Changing a minibinder against an Actinopolyspora transcriptional repressor

The target is a transcriptional repressor from Actinopolyspora, possibly just one domain of it: MRMTPQRQLVLDSVRELAHATPEQVCKHIQRTAPTVNITTVYRALDLLEELGLVRHTHLGHGAPTYSVEEHEHVHLVCHRCGDIDEVPCELLDELGKSLDRERGFALDATHLALSGTCGKCRTAGEEDRSTSEDRPPRDT

The starting minibinder had this sequence: SLAYLFSLLESDEEFHMVEGMIMDLYRYAKRRPASPEVFAFIDEAFETLFDQMEAFRRRRAAQQ

Computed backbone of the complex, before any changes:
């Protein structure tokens, strides 16, 4: 699945509202994008939950209230297709130890997203281009 | 009709309960592949509920 502009708007709305029903998300977005309808919002919220980016809770039998999934994961964002993947923050443990040891820097992985190109986009005939890792290298 | 049924709702809590039920139906229909007609009905249900929630809140606000 891909992060479309509409799905990003929904995610940003949930983040800003902190806790929101689908109706509240829709009204919030419509202030700046009035053509977004409630059916787009419902579908996006369900998809974002399948991707682990939001979760819902109920107050008894009340409306599902959505919030951004706050857990110890790092997001991998594909700049080509917009796909977002999650990896455990533990993947960065050795990097964090190296930064602390070499530079005295404490890595905060809870506010980190890594940009790159996903495997699907790389195999779509983009293999002969320079990788993003050649620009400002993060490691050796 | 859906509009008539939803017009009988009398509180934010009741509207939000129905909102959750329609969302649950959507999740079920998506995971158990349903026809385009089923999804069109679900979309109509969401749109109708949203309109009735707005109308209800406007009536309540006008009474203040």
């Amino acid at each position: 699945m891909r992060m479309t502009p509409q799905r990003q708007l929904v995610l940003d709305s949930v983040r800003e509202l902190a806790h929101a029903t689908p109706e509240q998300v829709c009204k919030h977005i419509q202030r700046t994008a009035p053509t977004v309808n409630i059916t787009t919002v419902y579908r996006a919220l369900d998809l974002l939950e399948e991707l682990g980016l939001v979760r819902h809770t109920h107050l008894g039998h009340g409306a599902p209230t959505y919030s951004v999934e706050e857990h110890e994961h790092v997001h991998l964002v594909c700049h080509r297709c917009g796909d977002i993947d999650e990896v455990p923050c533990e993947l960065l443990d050795e990097l964090g130890k190296s930064l602390d040891r070499e530079r005295g820097f404490a890595l905060d992985a809870t506010h980190l997203a890594l940009s790159g190109t996903c495997g699907k986009c790389r195999t779509a005939g983009e293999e002969d281009r320079s990788t993003s890792e050649d620009r400002p290298p993060r490691d050796t | 009709s859906l509009a008539y049924l939803f017009s009988l709702l009398e509180s934010d809590e009741e509207f939000h309960m129905v909102e959750g039920m329609i969302m649950d139906l959507y999740r079920y229909a998506k995971r158990r592949p349903a026809s385009p007609e089923v999804f069109a009905f679900i979309d109509e249900a969401f749109e109708t509920l949203f309109d009735q929630m707005e109308a209800f809140r406007r009536r309540r606000a006008a009474q203040q």

All structures and binding effects described here were inferred by computation, not observed in experiments.

The first variant, F46L, ranked far worse than the starting design, which remained the parent. The binder's Phe46, in its third helix, had packed against Tyr42 on a helix of the target. With leucine there, the binder could not be placed on the target reliably. Leucine is still hydrophobic, but it is smaller and lacks a flat ring, so the result suggests that this spot needs the reach or shape of an aromatic side chain.

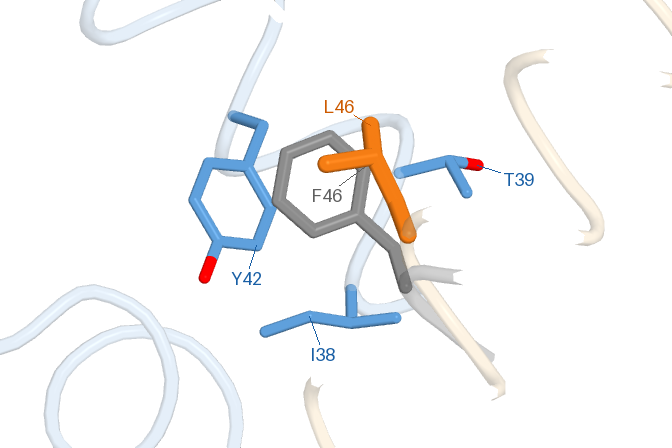
F46L is shown near the target's Ile38, Thr39 and Tyr42, with the old side chain in gray, the new one in orange and target residues in blue. Dashes in these pictures mark polar contacts in a single prediction; the discussion ignores those that don't recur across predictions.

The combination M17R/D51E/M53L also underperformed badly in silico and was dropped. The binder's Met17, in the second helix, had rested on the target's loop residue His61. In the third helix, its Met53 had lain against the target's Glu23, while its Asp51 had no lasting partner. The variant gave no dependable complex. Replacing either flexible methionine could have spoiled the fit, but the three changes cannot be judged separately.

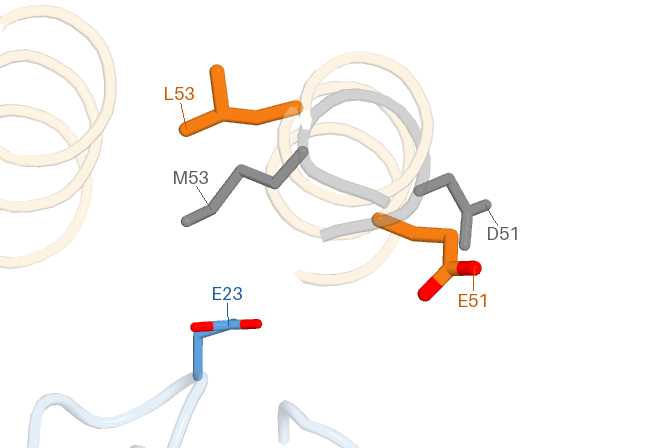
D51E and M53L are shown by the target's Glu23, with the variant laid onto the parent's pose.

E19N was predicted to weaken binding greatly, and the parent stayed. From the second helix, the binder's Glu19 had packed against the target's Pro22 and Tyr42, and had hydrogen bonded to that tyrosine and to the backbone of the target's Glu23. Asparagine left the binding mode uncertain. It can form hydrogen bonds too, but it is neutral and one carbon shorter, and it may not have reached these partners.

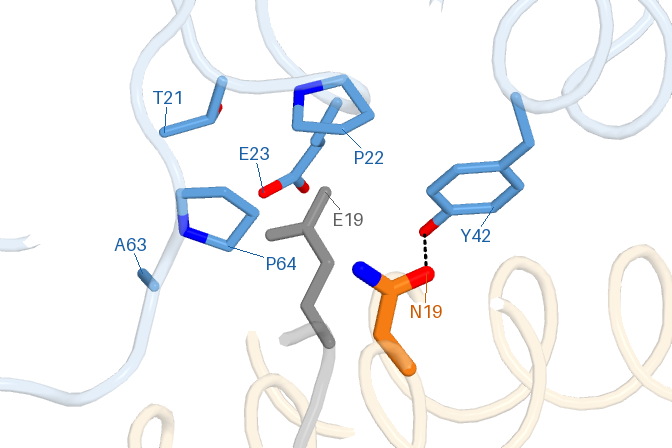
E19N is shown with the target's Thr21, Pro22, Glu23, Tyr42, Ala63 and Pro64.

With E19M, predicted binding was essentially unchanged, and the change was not kept. The binder's Met19 gave up the glutamate's hydrogen bonds and packed against the target's Pro22, Glu23 and Ala63. A negative charge was therefore dispensable here. Taken with the asparagine result, this suggests that the position needs enough length to reach the target, and that nonpolar packing can stand in for polar bonds.

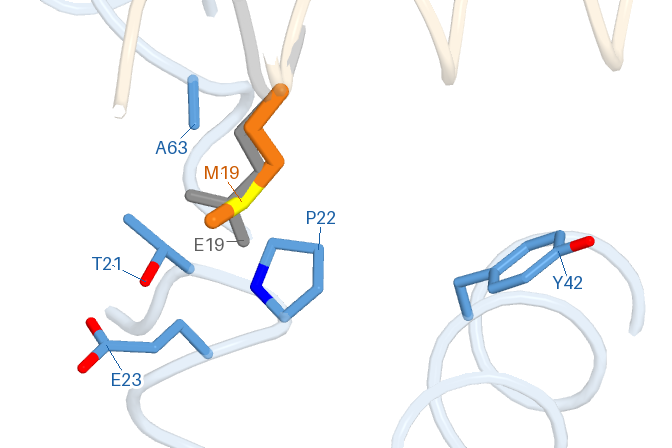
E19M is shown with the target's Thr21, Pro22, Glu23, Tyr42 and Ala63.

H16Y/E19W ranked better and became the parent. The binder's His16, in the second helix, had touched the target's Thr21 and Ala63. Tyrosine instead lay along the target strand formed by Gly62, Ala63 and Pro64, and hydrogen bonded to the target's Glu23. The binder's Trp19 exchanged the glutamate's hydrogen bonds for packing on the target's Pro22 and Pro64. Aromatic rings often sit well against proline, so broader coverage of this patch is a plausible explanation, though neither change was tried alone. The gain came even as the binder's Phe50 lost contact with the target's Cys26, and its Met53 with the target's Glu23.

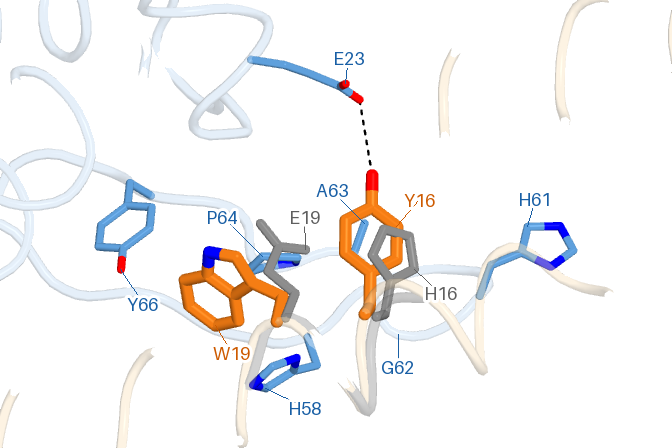
H16Y and E19W are shown with the target's Glu23, His58, His61, Gly62, Ala63, Pro64 and Tyr66, with the old binder laid onto the new pose.

Predicted binding fell sharply with K30Y, which was discarded. The binder's Lys30, late in the second helix, had formed salt bridges with the target's Asp46 and Glu50. Those acids lie about one helical turn apart, where a long, flexible, positive side chain can reach both. Tyrosine offers a stiff ring and no charge, and the loss of that pairing probably explains why no convincing complex emerged.

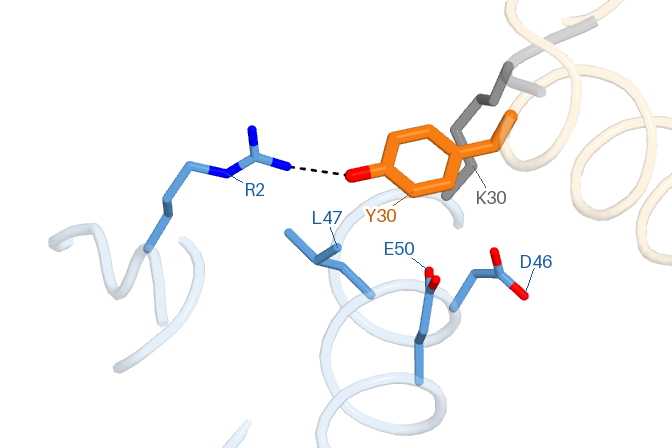
K30Y is shown with the target's Arg2, Asp46, Leu47 and Glu50.

D12Y/D43E ranked far below the parent and was set aside, with no well-defined binding mode. The binder's Asp12 had touched the target's His61. Its Asp43, in the third helix, had packed on the target's Thr39, hydrogen bonded to Tyr42 and formed a salt bridge with Arg43. Glutamate keeps the charge but carries it farther out, which could upset such a closely fitted arrangement. The bulky tyrosine beside the target's loop could equally have been responsible.

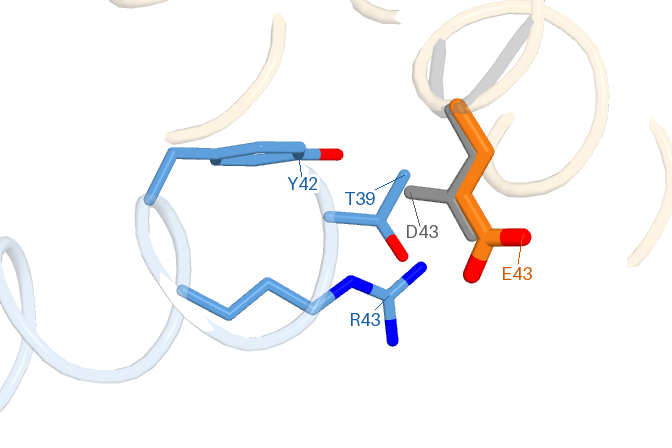
D43E is shown with the target's Thr39, Tyr42 and Arg43, with the variant laid onto the parent's pose.

I22L/M53H outperformed the parent in silico by a wide margin and was carried forward. Binder position 22, in the second helix, had no regular contact with the target as either isoleucine or leucine. The binder's Met53 had only grazed the target's Glu23, whereas histidine both packed against it and hydrogen bonded to it. Elsewhere, the binder's Trp19, Glu47 and Phe50 gained contact with the target's Glu23, Ile38 and Cys26, respectively, while its Glu13 left His61 and its Tyr16 left Pro64. A hydrogen bond donor suits a neighboring carboxylate, but the leucine may also have adjusted how the binder's helices sat together, so the credit belongs to the pair.

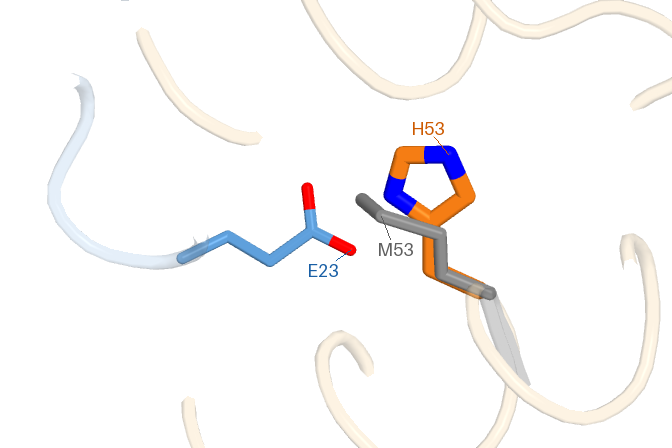
M53H is shown by the target's Glu23, with the old binder laid onto the new pose.

M23L ranked about level with the parent and was not adopted. The binder's Met23, midway along the second helix, had packed on the target's Tyr42 and Pro64. Leucine kept the proline and touched the target's Tyr66 in place of Tyr42, while the binder's His53 lost its hold on the target's Glu23. A nonpolar side chain of similar size apparently served about as well here.

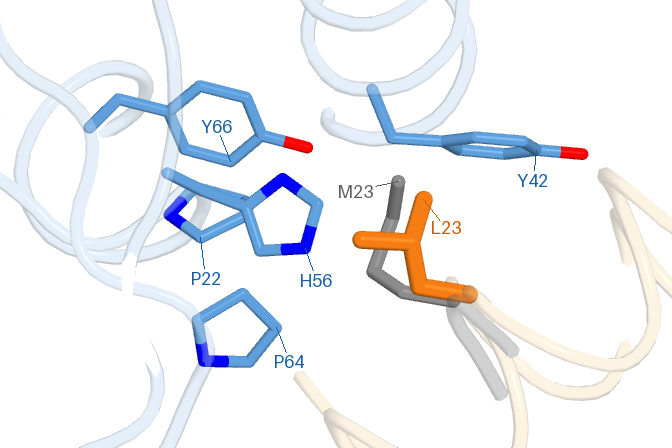
M23L is shown with the target's Pro22, Tyr42, His56, Pro64 and Tyr66.

F39Y/E47Y was expected to hurt binding severely and was rejected. In the third helix, the binder's Phe39 had only brushed the target's Arg43, and its Glu47 had packed against the target's Ile38 and Thr39. The variant found no reliable position on the target. A ring at binder position 47 might have crowded that helix, or the hydroxyl added at position 39 might have disturbed the binder's own packing.

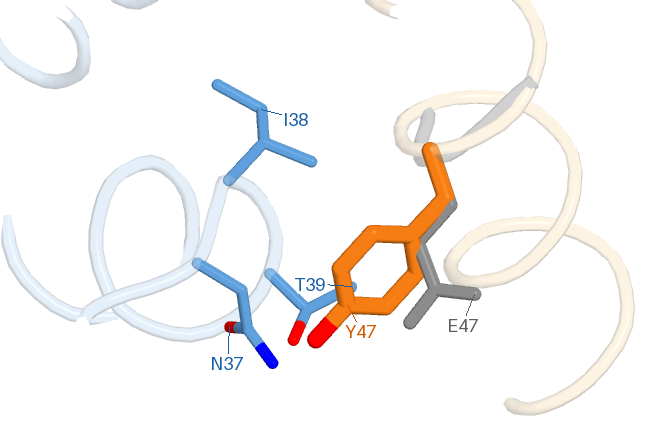
E47Y is shown with the target's Asn37, Ile38 and Thr39, with the variant laid onto the parent's pose.

D43Y likewise ranked far worse, leaving the parent in place. This time the binder's Asp43 was changed alone, and no trustworthy complex remained. Tyrosine could not reproduce the salt bridge to the target's Arg43, and it needed much more room beside the target's Thr39 and Tyr42. A small acid seems well matched to this spot, a reading that also fits the earlier variant containing D43E.

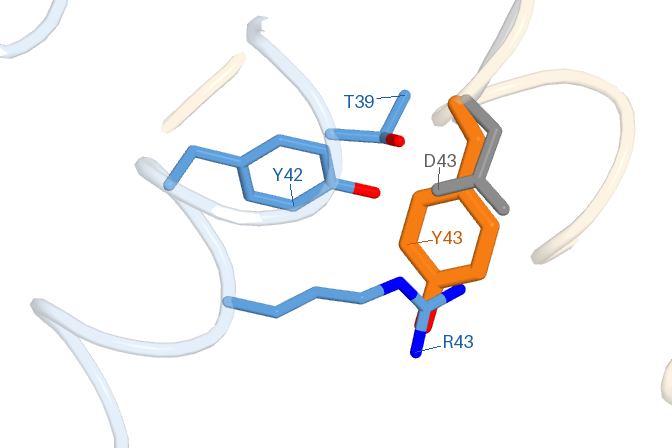
D43Y is shown with the target's Thr39, Tyr42 and Arg43, with the variant laid onto the parent's pose.

M21A/E47I/F50M improved predicted binding and became the parent. Binder position 21 had no sustained target contact before or after. Isoleucine at binder position 47 kept the glutamate's contact with the target's Thr39 but not with Ile38. Methionine at binder position 50 covered the same target residues as phenylalanine had: Glu23, Cys26, Lys27 and Ile38. The binder's Ile42 also reached the target's Tyr42, while its His53 again let go of the target's Glu23. An uncharged side chain and a more pliable one may have settled better on this partly nonpolar surface, but the contacts did not single out a cause.

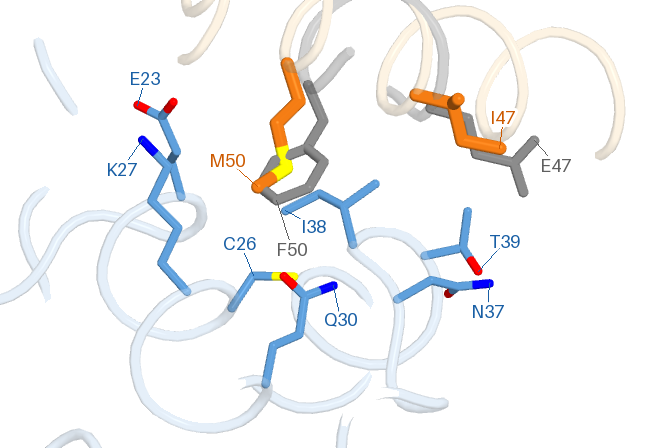
F50M and E47I are shown with the target's Glu23, Cys26, Lys27, Gln30, Asn37, Ile38 and Thr39.

With Y16H/W19M/I42N, predicted binding was greatly reduced, and the parent was retained. The binder's Tyr16 had been resting on the target's Ala63, its Trp19 on Glu23 and Ile38, and its Ile42 on Tyr42. The variant shrank both aromatics, made a hydrophobic position polar, and yielded no clear binding mode. Histidine and methionine had been tolerated together at binder positions 16 and 19 in the E19M variant. That casts some suspicion on I42N, although the rest of the binder had changed since then.

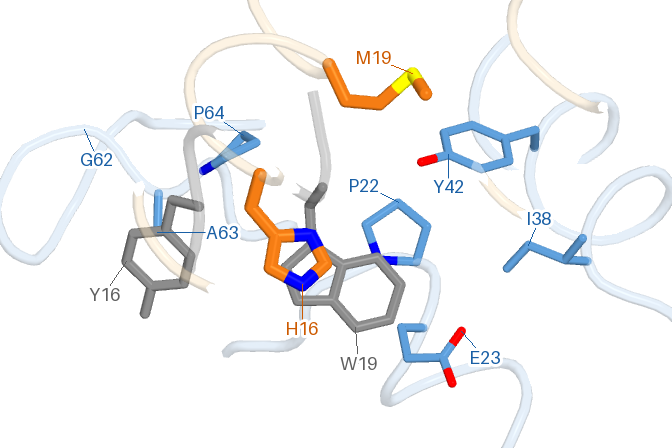
Y16H and W19M are shown with the target's Pro22, Glu23, Ile38, Tyr42, Gly62, Ala63 and Pro64.

M23F/K30A/M50Q underperformed heavily in silico and was abandoned. It put a rigid ring where the binder's Met23 had met the target's Tyr42, removed the lysine that paired with the target's Asp46 and Glu50, and placed a polar amide where the binder's Met50 had covered the target's Cys26 and Ile38. Any of these could explain the absence of a settled complex. The result agreed with K30Y on the value of the lysine, without testing it independently.

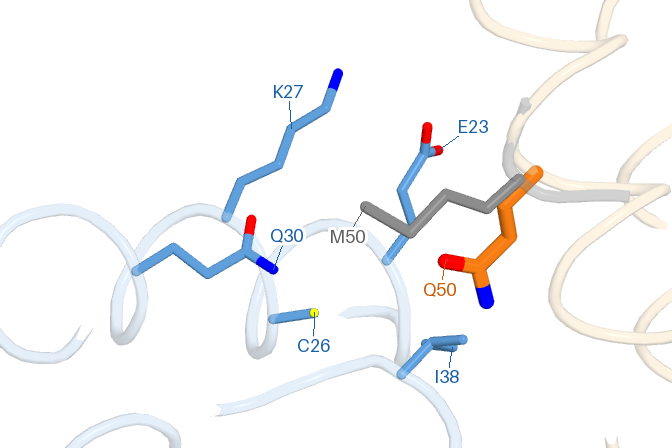
M50Q is shown with the target's Glu23, Cys26, Lys27, Gln30 and Ile38, with the variant laid onto the parent's pose.

M23S was predicted to weaken binding substantially and was not kept. The binder's Met23 had packed against the target's Tyr42, but serine made no persistent contact with the target. Since leucine had been tolerated, this position probably needs nonpolar bulk more than it needs methionine itself. A short, polar side chain likely left a gap beside the tyrosine ring.

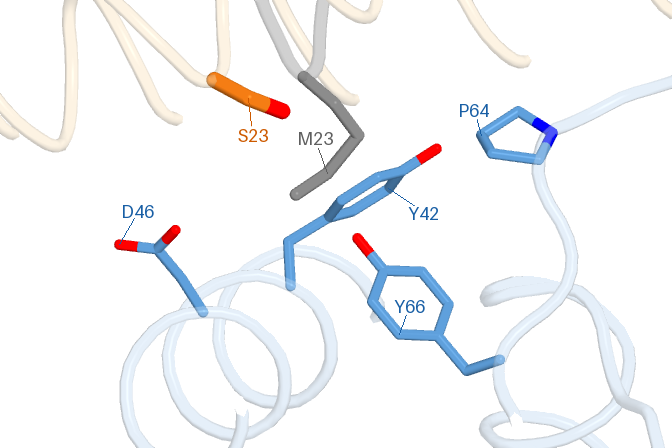
M23S is shown with the target's Tyr42, Asp46, Pro64 and Tyr66.

A55R ranked better than the parent and was kept. Neither alanine nor arginine at this position in the binder's third helix maintained contact with the target. Elsewhere, the binder's Asp12 and Tyr16 gained contact with the target's His61, and Tyr16 also with Pro64. The binder's Trp19, Ile42 and Phe46 lost contact with the target's Glu23, Tyr42 and Ile38, respectively. Any effect was presumably indirect, and the contacts do not explain it.

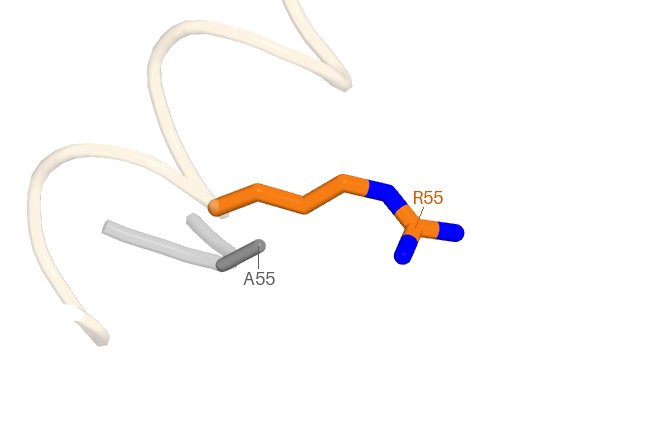
A55R is shown on the binder, with no target residue close enough to be drawn.

That variant was the best overall. It carried H16Y/E19W/M21A/I22L/E47I/F50M/M53H/A55R, ranked far better than the starting design and had a confidently predicted interface.

Its sequence was: SLAYLFSLLESDEEFYMVWGALMDLYRYAKRRPASPEVFAFIDEAFITLMDQHERFRRRRAAQQ

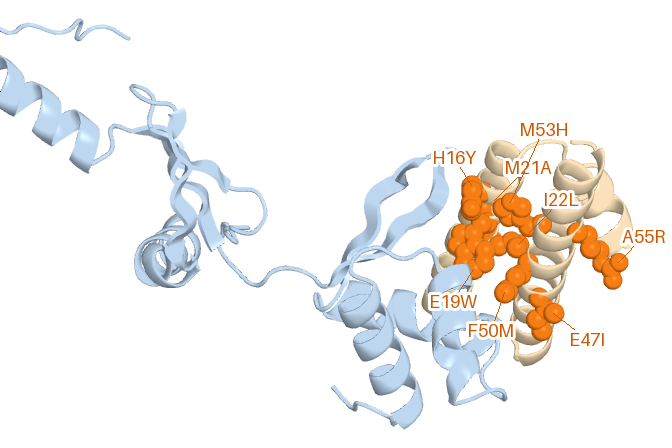
The whole final complex is shown with the target in pale blue, the binder in pale orange and the side chains that differ from the start as orange spheres.

For this target, the predictions favor a binder that surrounds the target's Tyr42 with substantial nonpolar side chains: tryptophan at binder position 19, methionine or leucine at 23, tyrosine at 26 and phenylalanine at 46. They favor pairing that tryptophan, which also covered the target's Pro22, Ile38 and Pro64, with a binder Tyr16 lying along the target's His61 to Pro64. The binder's Ile47 and Met50 suited the surface around the target's Cys26, Ile38 and Thr39, though they were only introduced together and alongside M21A.

Around this core, the predictions favor matched charges: the binder's Lys30 against the target's Asp46 and Glu50, and its short Asp43 against the target's Arg43. The final model also paired the binder's Arg27, Glu54 and Arg57 with the target's Asp46, Lys27 and Glu23, respectively, but these were never varied, and the latter two also sat near like charges. His53 in the binder arrived with a large predicted gain, yet its hydrogen bond did not persist and should not be treated as an anchor. What the predictions most clearly disfavor is a short polar side chain at binder position 19 or 23, leucine in place of the ring at 46, and tyrosine in place of the charge at 30 or 43.